The starting design is a helical minibinder of 87 residues, set against a CATRA-Associated Small Protein domain-containing protein from Saccharothrix.

Target sequence: MLEEEVVDHARAVLDDLLGWEMTGQGWREVAELVADLTEAVRSGASDAVHDATEDLAVVAPVRATRIGEEPVVPPPPFVLERRSETLDSLRANENVEGDDERPDAG

Starting design: DEEEEVIDELYDRMDRMEDELDEIDNEEEIERNFDYKMEAAREIVNEMIINIDDAEERKEILKRLRRVLKRYRRKRRRIERRRRRRR

Folding the sequences together gives this model.
């Protein structure tokens, strides 16, 4: 079971992410960090979620504009899908009473 | 060239972070160092984003930085657990 403070921090960073602007390469890097966060949430280990959340927060763009050869863009769909997977996993963890996310054969 | 010099500098900074971590052996030092390590990590990411275009190199830098930060967090937790056991 995840600690409430860890869940709140993960949600806050995922919420902040909606306002980020990054290059396409930046978003691919973020997507990997978000996937790692999803796996940490599914493990149920608060330390793992804390670590993955901080790793994601560290790459948050600074308000200083990127110097301009590649455009920065808001989150593309593949990042938003990964973000949604993490948020779904966080909700499932809040309801952890023996019912997990294994509803059927995958 | 200048990109290679930035890359070398970033790895040197991460090496120093790891060396400093190895010297920390008590909770007070770890907590004092935590804020500095997080700020140093953000500066490394920002410099990487500004100066390095090579996607493979950026992945390697991020992997190394994440490993350094994970070691710091694990050591902090180990020290805290050791302290609780001494009670």
């Amino acid at each position: 079971m995840l600690e409430e403070e860890v869940v709140d921090h993960a949600r806050a960073v995922l919420d902040d992410l909606l306002g980020w602007e990054m290059t396409g390469q930046g978003w691919r890097e973020v997507a990997e960090l978000v996937a790692d966060l999803t796996e940490a949430v599914r493990s149920g280990a608060s330390d793992a979620v804390h670590d993955a959340t901080e790793d994601l927060a560290v790459v948050a763009p600074v308000r200083a504009t990127r110097i301009g050869e590649e455009p920065v863009v808001p989150p593309p769909p593949f990042v938003l899908e990964r973000r949604s997977e993490t948020l779904d996993s966080l909700r499932a963890n809040e309801n952890v009473e023996g019912d997990d996310e294994r509803p059927d054969a995958g | 060239d200048e990109e290679e010099e930035v890359i070398d500098e970033l790895y040197d900074r991460m090496d120093r972070m790891e060396d400093e971590l190895d010297e920390i052996d008590n909770e007070e030092e770890i907590e004092r160092n935590f804020d500095y390590k997080m700020e140093a990590a953000r500066e490394i990411v920002n410099e990487m984003i500004i100066n390095i275009d090579d996607a493979e190199e950026r992945k390697e830098i991020l992997k190394r930085l994440r490993r350094v930060l994970k070691r710091y967090r694990r050591k902090r937790r180990r020290i805290e657990r050791r302290r609780r056991r001494r009670r």

Every structure and binding outcome described here is computed rather than measured.

On the binder's second helix, A41, V45 and N46 rest against target V58, V59 and V62, respectively, and the backbone of I49 hydrogen-bonds to target R66. On the third helix, A55 meets target Q25, L62 meets target E29, and a row of arginines faces an acidic surface. Binder R58 forms a salt bridge with target E29, binder R66 with target D36 and D55, binder R73 with target D51, E54 and D55, and binder R77 with target D47 and D51. Mutations always refer to the binder.

With I50->K + R66->N + L69->E + R77->E in place, the target is predicted to be engaged far worse than by the starting design. No reliable bound arrangement emerges. Binder R66 and R77 previously paired with aspartates, so removing their charges while adding glutamates probably spoils the electrostatic match.

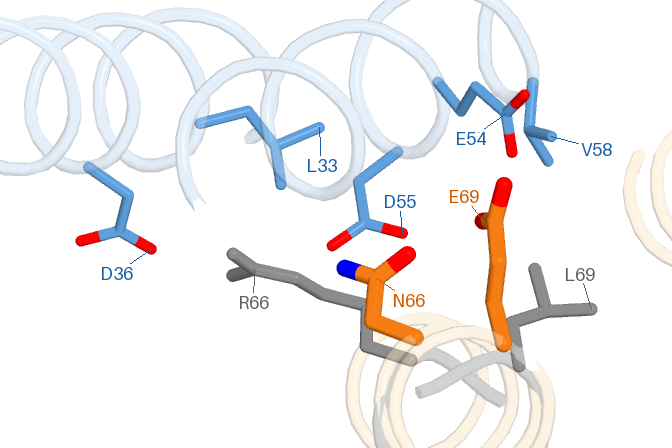
R66->N + L69->E is overlaid on the earlier pose, with old side chains gray, new ones orange and target L33, D36, E54, D55 and V58 blue. Each close-up shows one of several predicted models, with close polar atoms joined by dashes; a bond that most other predictions lack is treated as absent in the text.

Binding is next modelled for A41->S + N46->Q + R73->V + R77->F, which hurts it severely. The binder's placement becomes uncertain. Phenylalanine cannot reproduce the salt bridges of binder R77, and serine brings a polar group to the contact with target V58, though neither effect is isolated.

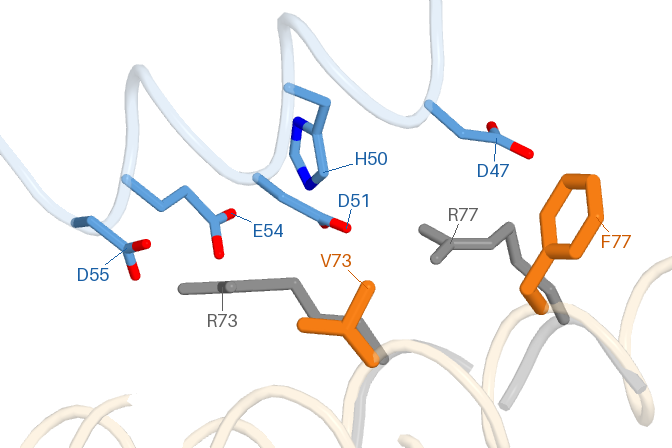
R73->V + R77->F is overlaid on the earlier pose beside target D47, H50, D51, E54 and D55.

A41->M + R42->H + R58->E + L69->E yields a binder expected to grip far less firmly than the starting design. Without a dependable complex, the reasons must be inferred: glutamate at binder position 58 may repel target E29, and methionine may crowd target V58 where alanine fitted.

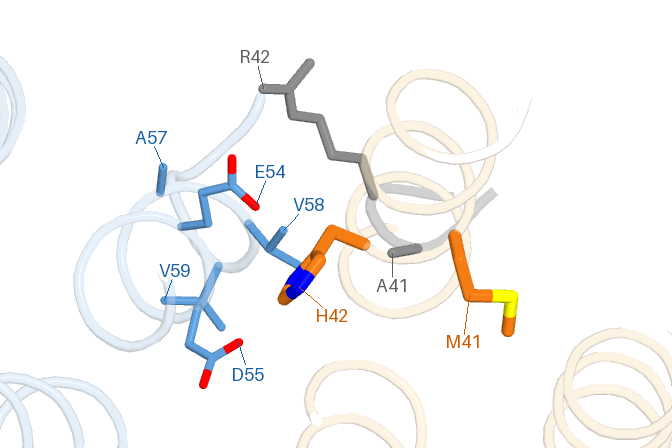
R42->H + A41->M is superimposed on the earlier pose near target E54, D55, A57, V58 and V59.

With M48->K + R66->D + R73->F + R82->E, predicted engagement is much poorer than for the starting design. The candidate finds no convincing position on the target. Charge reversal at binder position 66 is a plausible cause, since it puts an aspartate where arginine bridged target D36 and D55.

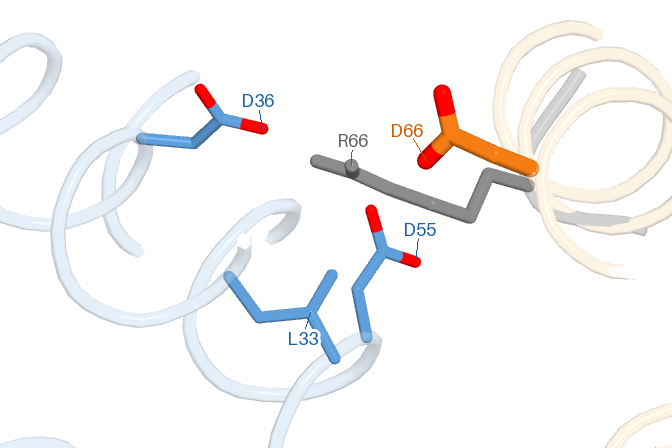
R66->D is laid over the earlier pose next to target L33, D36 and D55.

Modelling I49->Y + R58->N + L62->R + R66->H shows a large loss of binding relative to the starting design. The new contacts cannot be assigned with confidence. Neutral asparagine and mostly uncharged histidine are probably poor substitutes for the arginines that paired with target E29, D36 and D55.

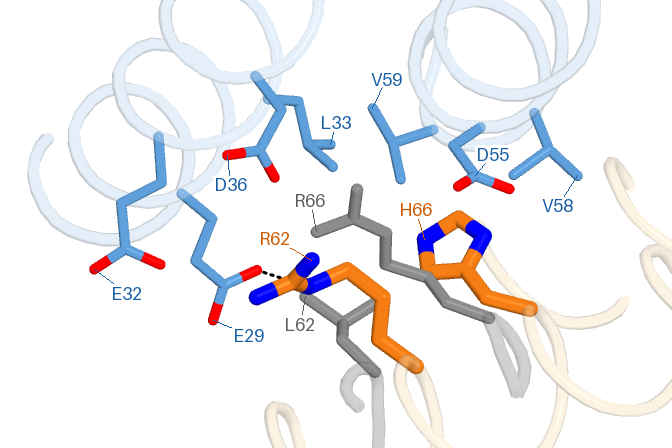
R66->H + L62->R is shown with target E29, E32, L33, D36, D55, V58 and V59.

A41->F + R42->Y + I49->E + D53->Y gives a far weaker predicted grip than the starting design has. The third helix keeps all its arginines, yet no trustworthy complex results. Aromatic rings may be too bulky beside target V58, which binder A41 lay against and binder R42 only grazed.

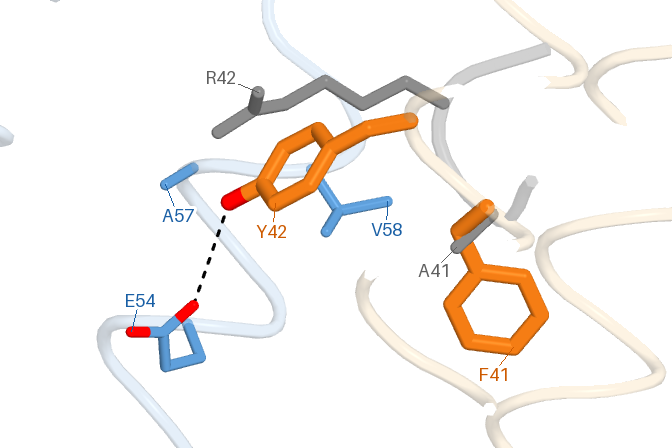
R42->Y + A41->F appears beside target E54, A57 and V58.

With A55->D + R58->H + L62->I + R73->Q in place, the target is engaged far worse in the prediction than by the starting design. The binding geometry is unresolved. Binder A55, R58 and L62 covered target Q25 and E29, and making this end of the helix more negative plausibly disfavors that approach.

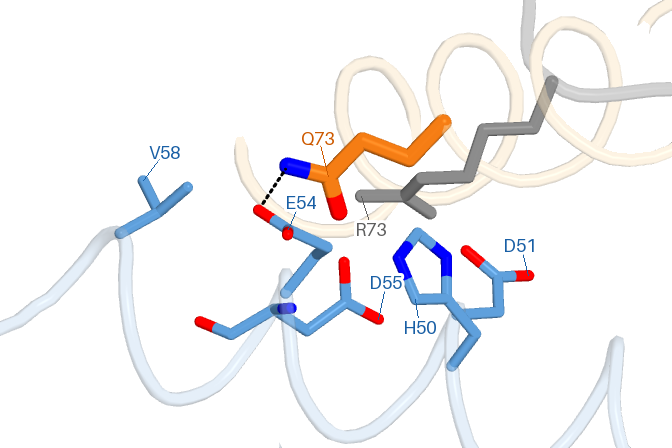
R73->Q is shown among target H50, D51, E54, D55 and V58.

Binding is computed for N46->S + D53->I + R66->H + R77->E, which falls far below the starting design. The model cannot place this candidate reliably. Histidine probably weakens the attraction to target D36 and D55, while glutamate would face like charges at target D47 and D51.

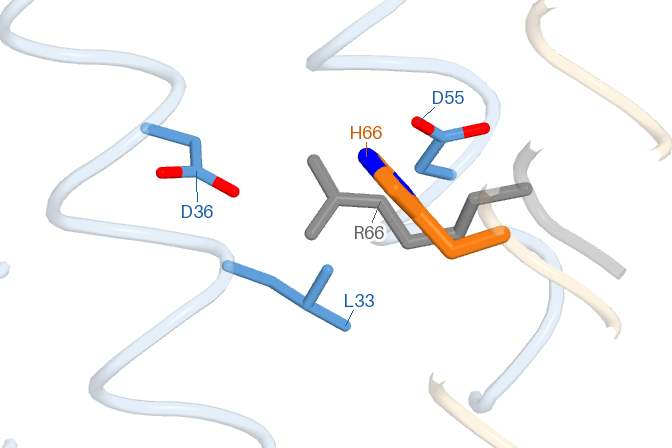
R66->H is shown with target L33, D36 and D55.

V45->F + I49->Y + R58->K + L69->K yields a binder predicted to hold much less firmly than the starting design. No clear docking arrangement is found. Lysine preserves the charge at binder position 58, so possible causes include its shorter reach, the added aromatic bulk near target V59 and R66, and a new charge beside nonpolar target V58.

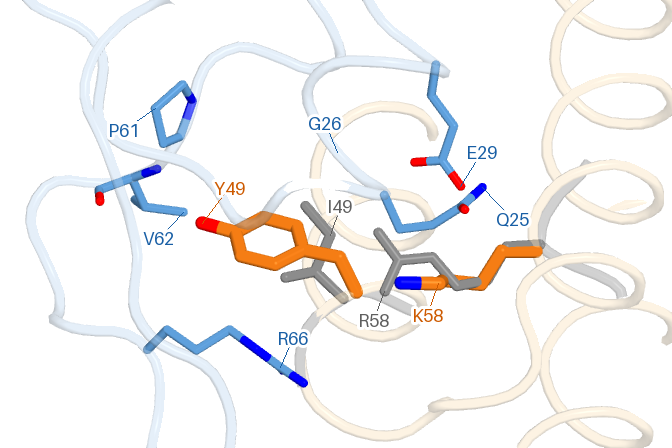
I49->Y + R58->K is overlaid on the earlier pose with target Q25, G26, E29, P61, V62 and R66.

With R42->K + R66->K + R74->E + R82->E, modelled engagement is far worse than for the starting design. Binder K66 still lies against target L33 and D55 and pairs with target D36, but the salt bridge to target D55 disappears. Binder K42 and L69 settle against target V58, while binder A55 loses its packing with target Q25. Arginine's broad guanidinium group may span the aspartates better than lysine's amine can. The new glutamates make no lasting contact, but they may also reduce the overall attraction to an acidic target.

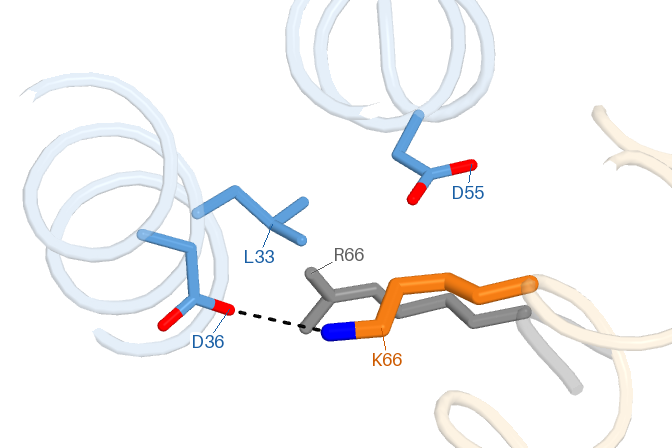
R66->K appears beside target L33, D36 and D55.

Binding is evaluated for D22->E + V45->A + I49->Q + I50->R, which is predicted to improve on the starting design. Binder A45 now nestles against target V58 as well as V59. Binder Q49 keeps the backbone hydrogen bond to target R66 and adds a bond to the backbone of target V59, which isoleucine's side chain cannot make. Binder R50 only brushes the target loop at T65 to I67, and binder E22 has no stable partner. Closer packing and the new hydrogen bond are the likeliest explanations. All four mutations are carried forward in the best design so far.

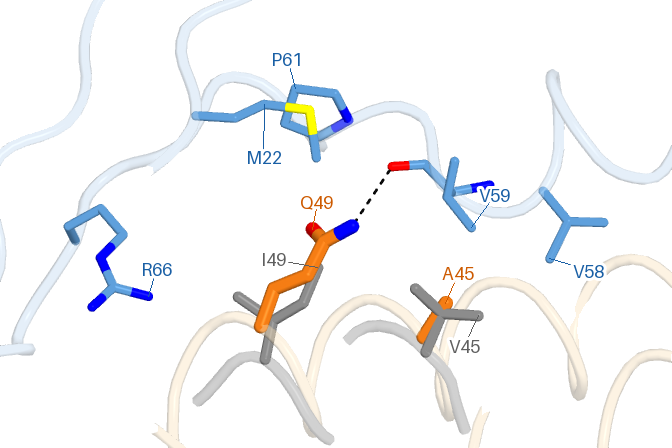
I49->Q + V45->A is shown with target M22, V58, V59, P61 and R66.

N46->H + A55->Y + R58->G + R66->V produces a far looser predicted grip than the best design so far. Glycine gives up the salt bridge to target E29, and valine touches target D55 without pairing with it or with target D36. Binder Y55 gains packing against target R28 and a hydrogen bond to target E32, and further packing appears nearby, although binder A45 slips off target V58. The gains apparently cannot make up for the lost charge pairs.

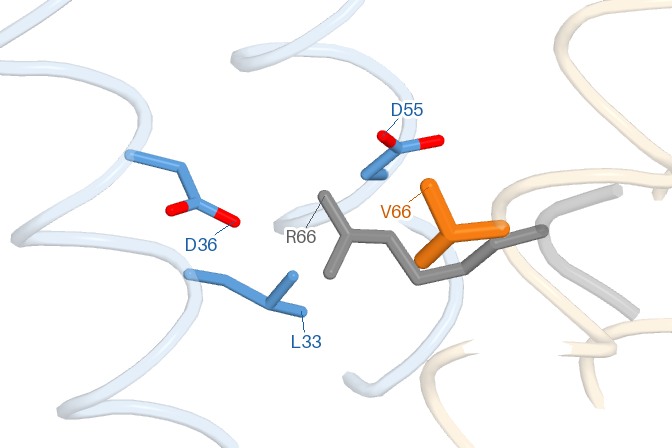
R66->V is drawn with target L33, D36 and D55.

With K37->F + R50->Q + D53->R + D54->S in place, the target is predicted to be engaged better than by the best design so far. Binder position 53 loses a salt bridge to target R66, and binder L62 loses its packing against target E29. Of the new residues, only Q50 keeps even a light touch, at target R66. The contacts do not explain the gain, but this candidate becomes the best design so far.

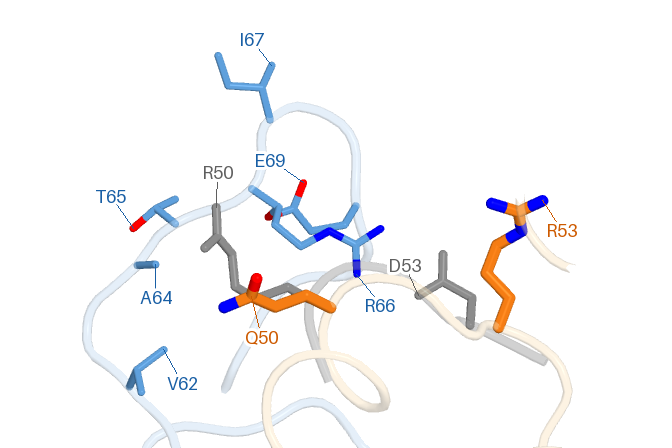
R50->Q + D53->R appears with target V62, A64, T65, R66, I67 and E69.

Binding is modelled for F34->K + R42->Q + Q50->H + N51->I, which neither helps nor hurts appreciably. Binder Q42 stays against target V58 but lacks the hydrogen bond that arginine made to the backbone of target A57, suggesting that this bond is dispensable. The other positions have at most glancing contact, and the mutations are not kept.

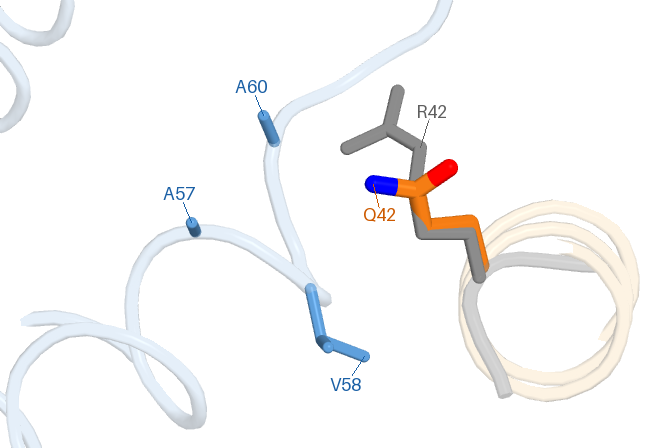
R42->Q is shown beside target A57, V58 and A60.

N33->A + Q50->R + R73->N + R83->A yields a binder expected to grip more firmly than the best design so far. Binder position 73 trades its salt bridges for hydrogen bonds to target D51 and E54, while binder R77 gains a hydrogen bond to the backbone of target D47. Binder R50 skims target T65 and I67, and the alanines make no persistent contact. The compact amide may let the helix seat better, though its contribution is not isolated. These mutations are carried forward.

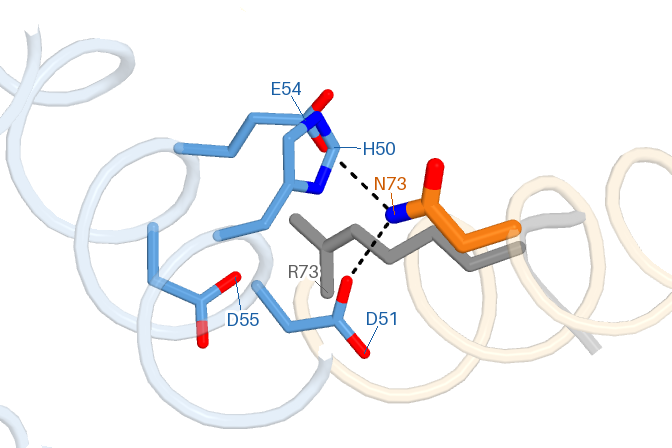
R73->N is drawn with target H50, D51, E54 and D55.

With M38->E + R50->A + A55->P + N73->R, predicted engagement is far worse than for the best design so far. No credible complex is obtained. Glutamate may repel target E54, against which binder M38 rested, and proline may alter the start of the third helix. Earlier designs accommodate arginine at position 73, so its return seems unlikely to explain the whole loss.

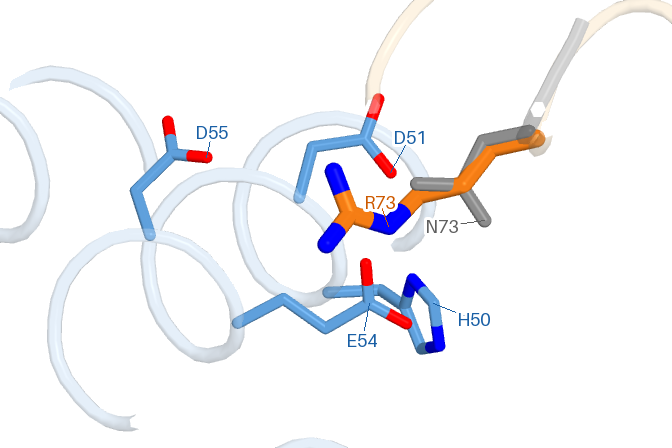
N73->R is superimposed on the earlier pose near target H50, D51, E54 and D55.

The best design overall carries D22->E + N33->A + K37->F + V45->A + I49->Q + I50->R + D53->R + D54->S + R73->N + R83->A. Its interface is modelled with confidence, and its predicted binding is far better than that of the starting design.

Final design: DEEEEVIDELYDRMDRMEDELEEIDNEEEIERAFDYFMEAAREIANEMQRNIRSAEERKEILKRLRRVLKRYNRKRRRIERRARRRR

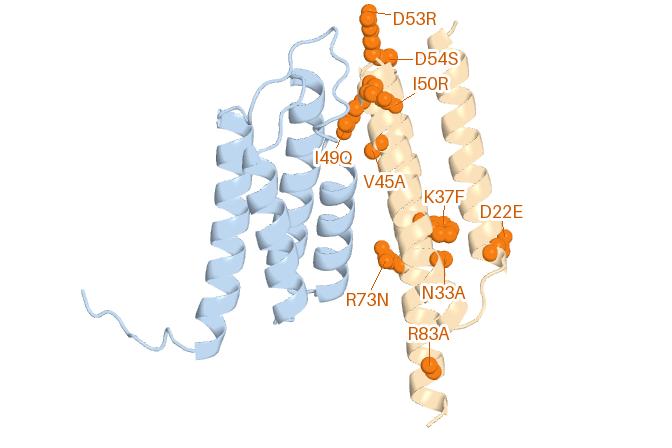
The final complex is shown with the target pale blue, the binder pale orange and side chains that differ from the start as orange spheres.

For this target, the predictions favor arginines at binder positions 58, 66 and 77, facing target E29, the D36 and D55 pair, and the D47 and D51 pair, respectively. At binder position 73, a neutral asparagine that hydrogen-bonds to target D51 and E54 serves well. The target's V58 and V59 patch is best matched by small alanines at binder positions 41 and 45, flanked by packing from binder R42 and L69. Binder Q49 supplies an amide for the backbone of target V59, and binder M38 offers an uncharged surface to target E54.

The predictions disfavor candidates that replace those three arginines, even with lysine, point acidic residues at the target's carboxylates, or put bulky side chains at binder positions 41 and 45 or tyrosine at 49. Because every mutation is tested alongside others, these preferences are inferences from combinations.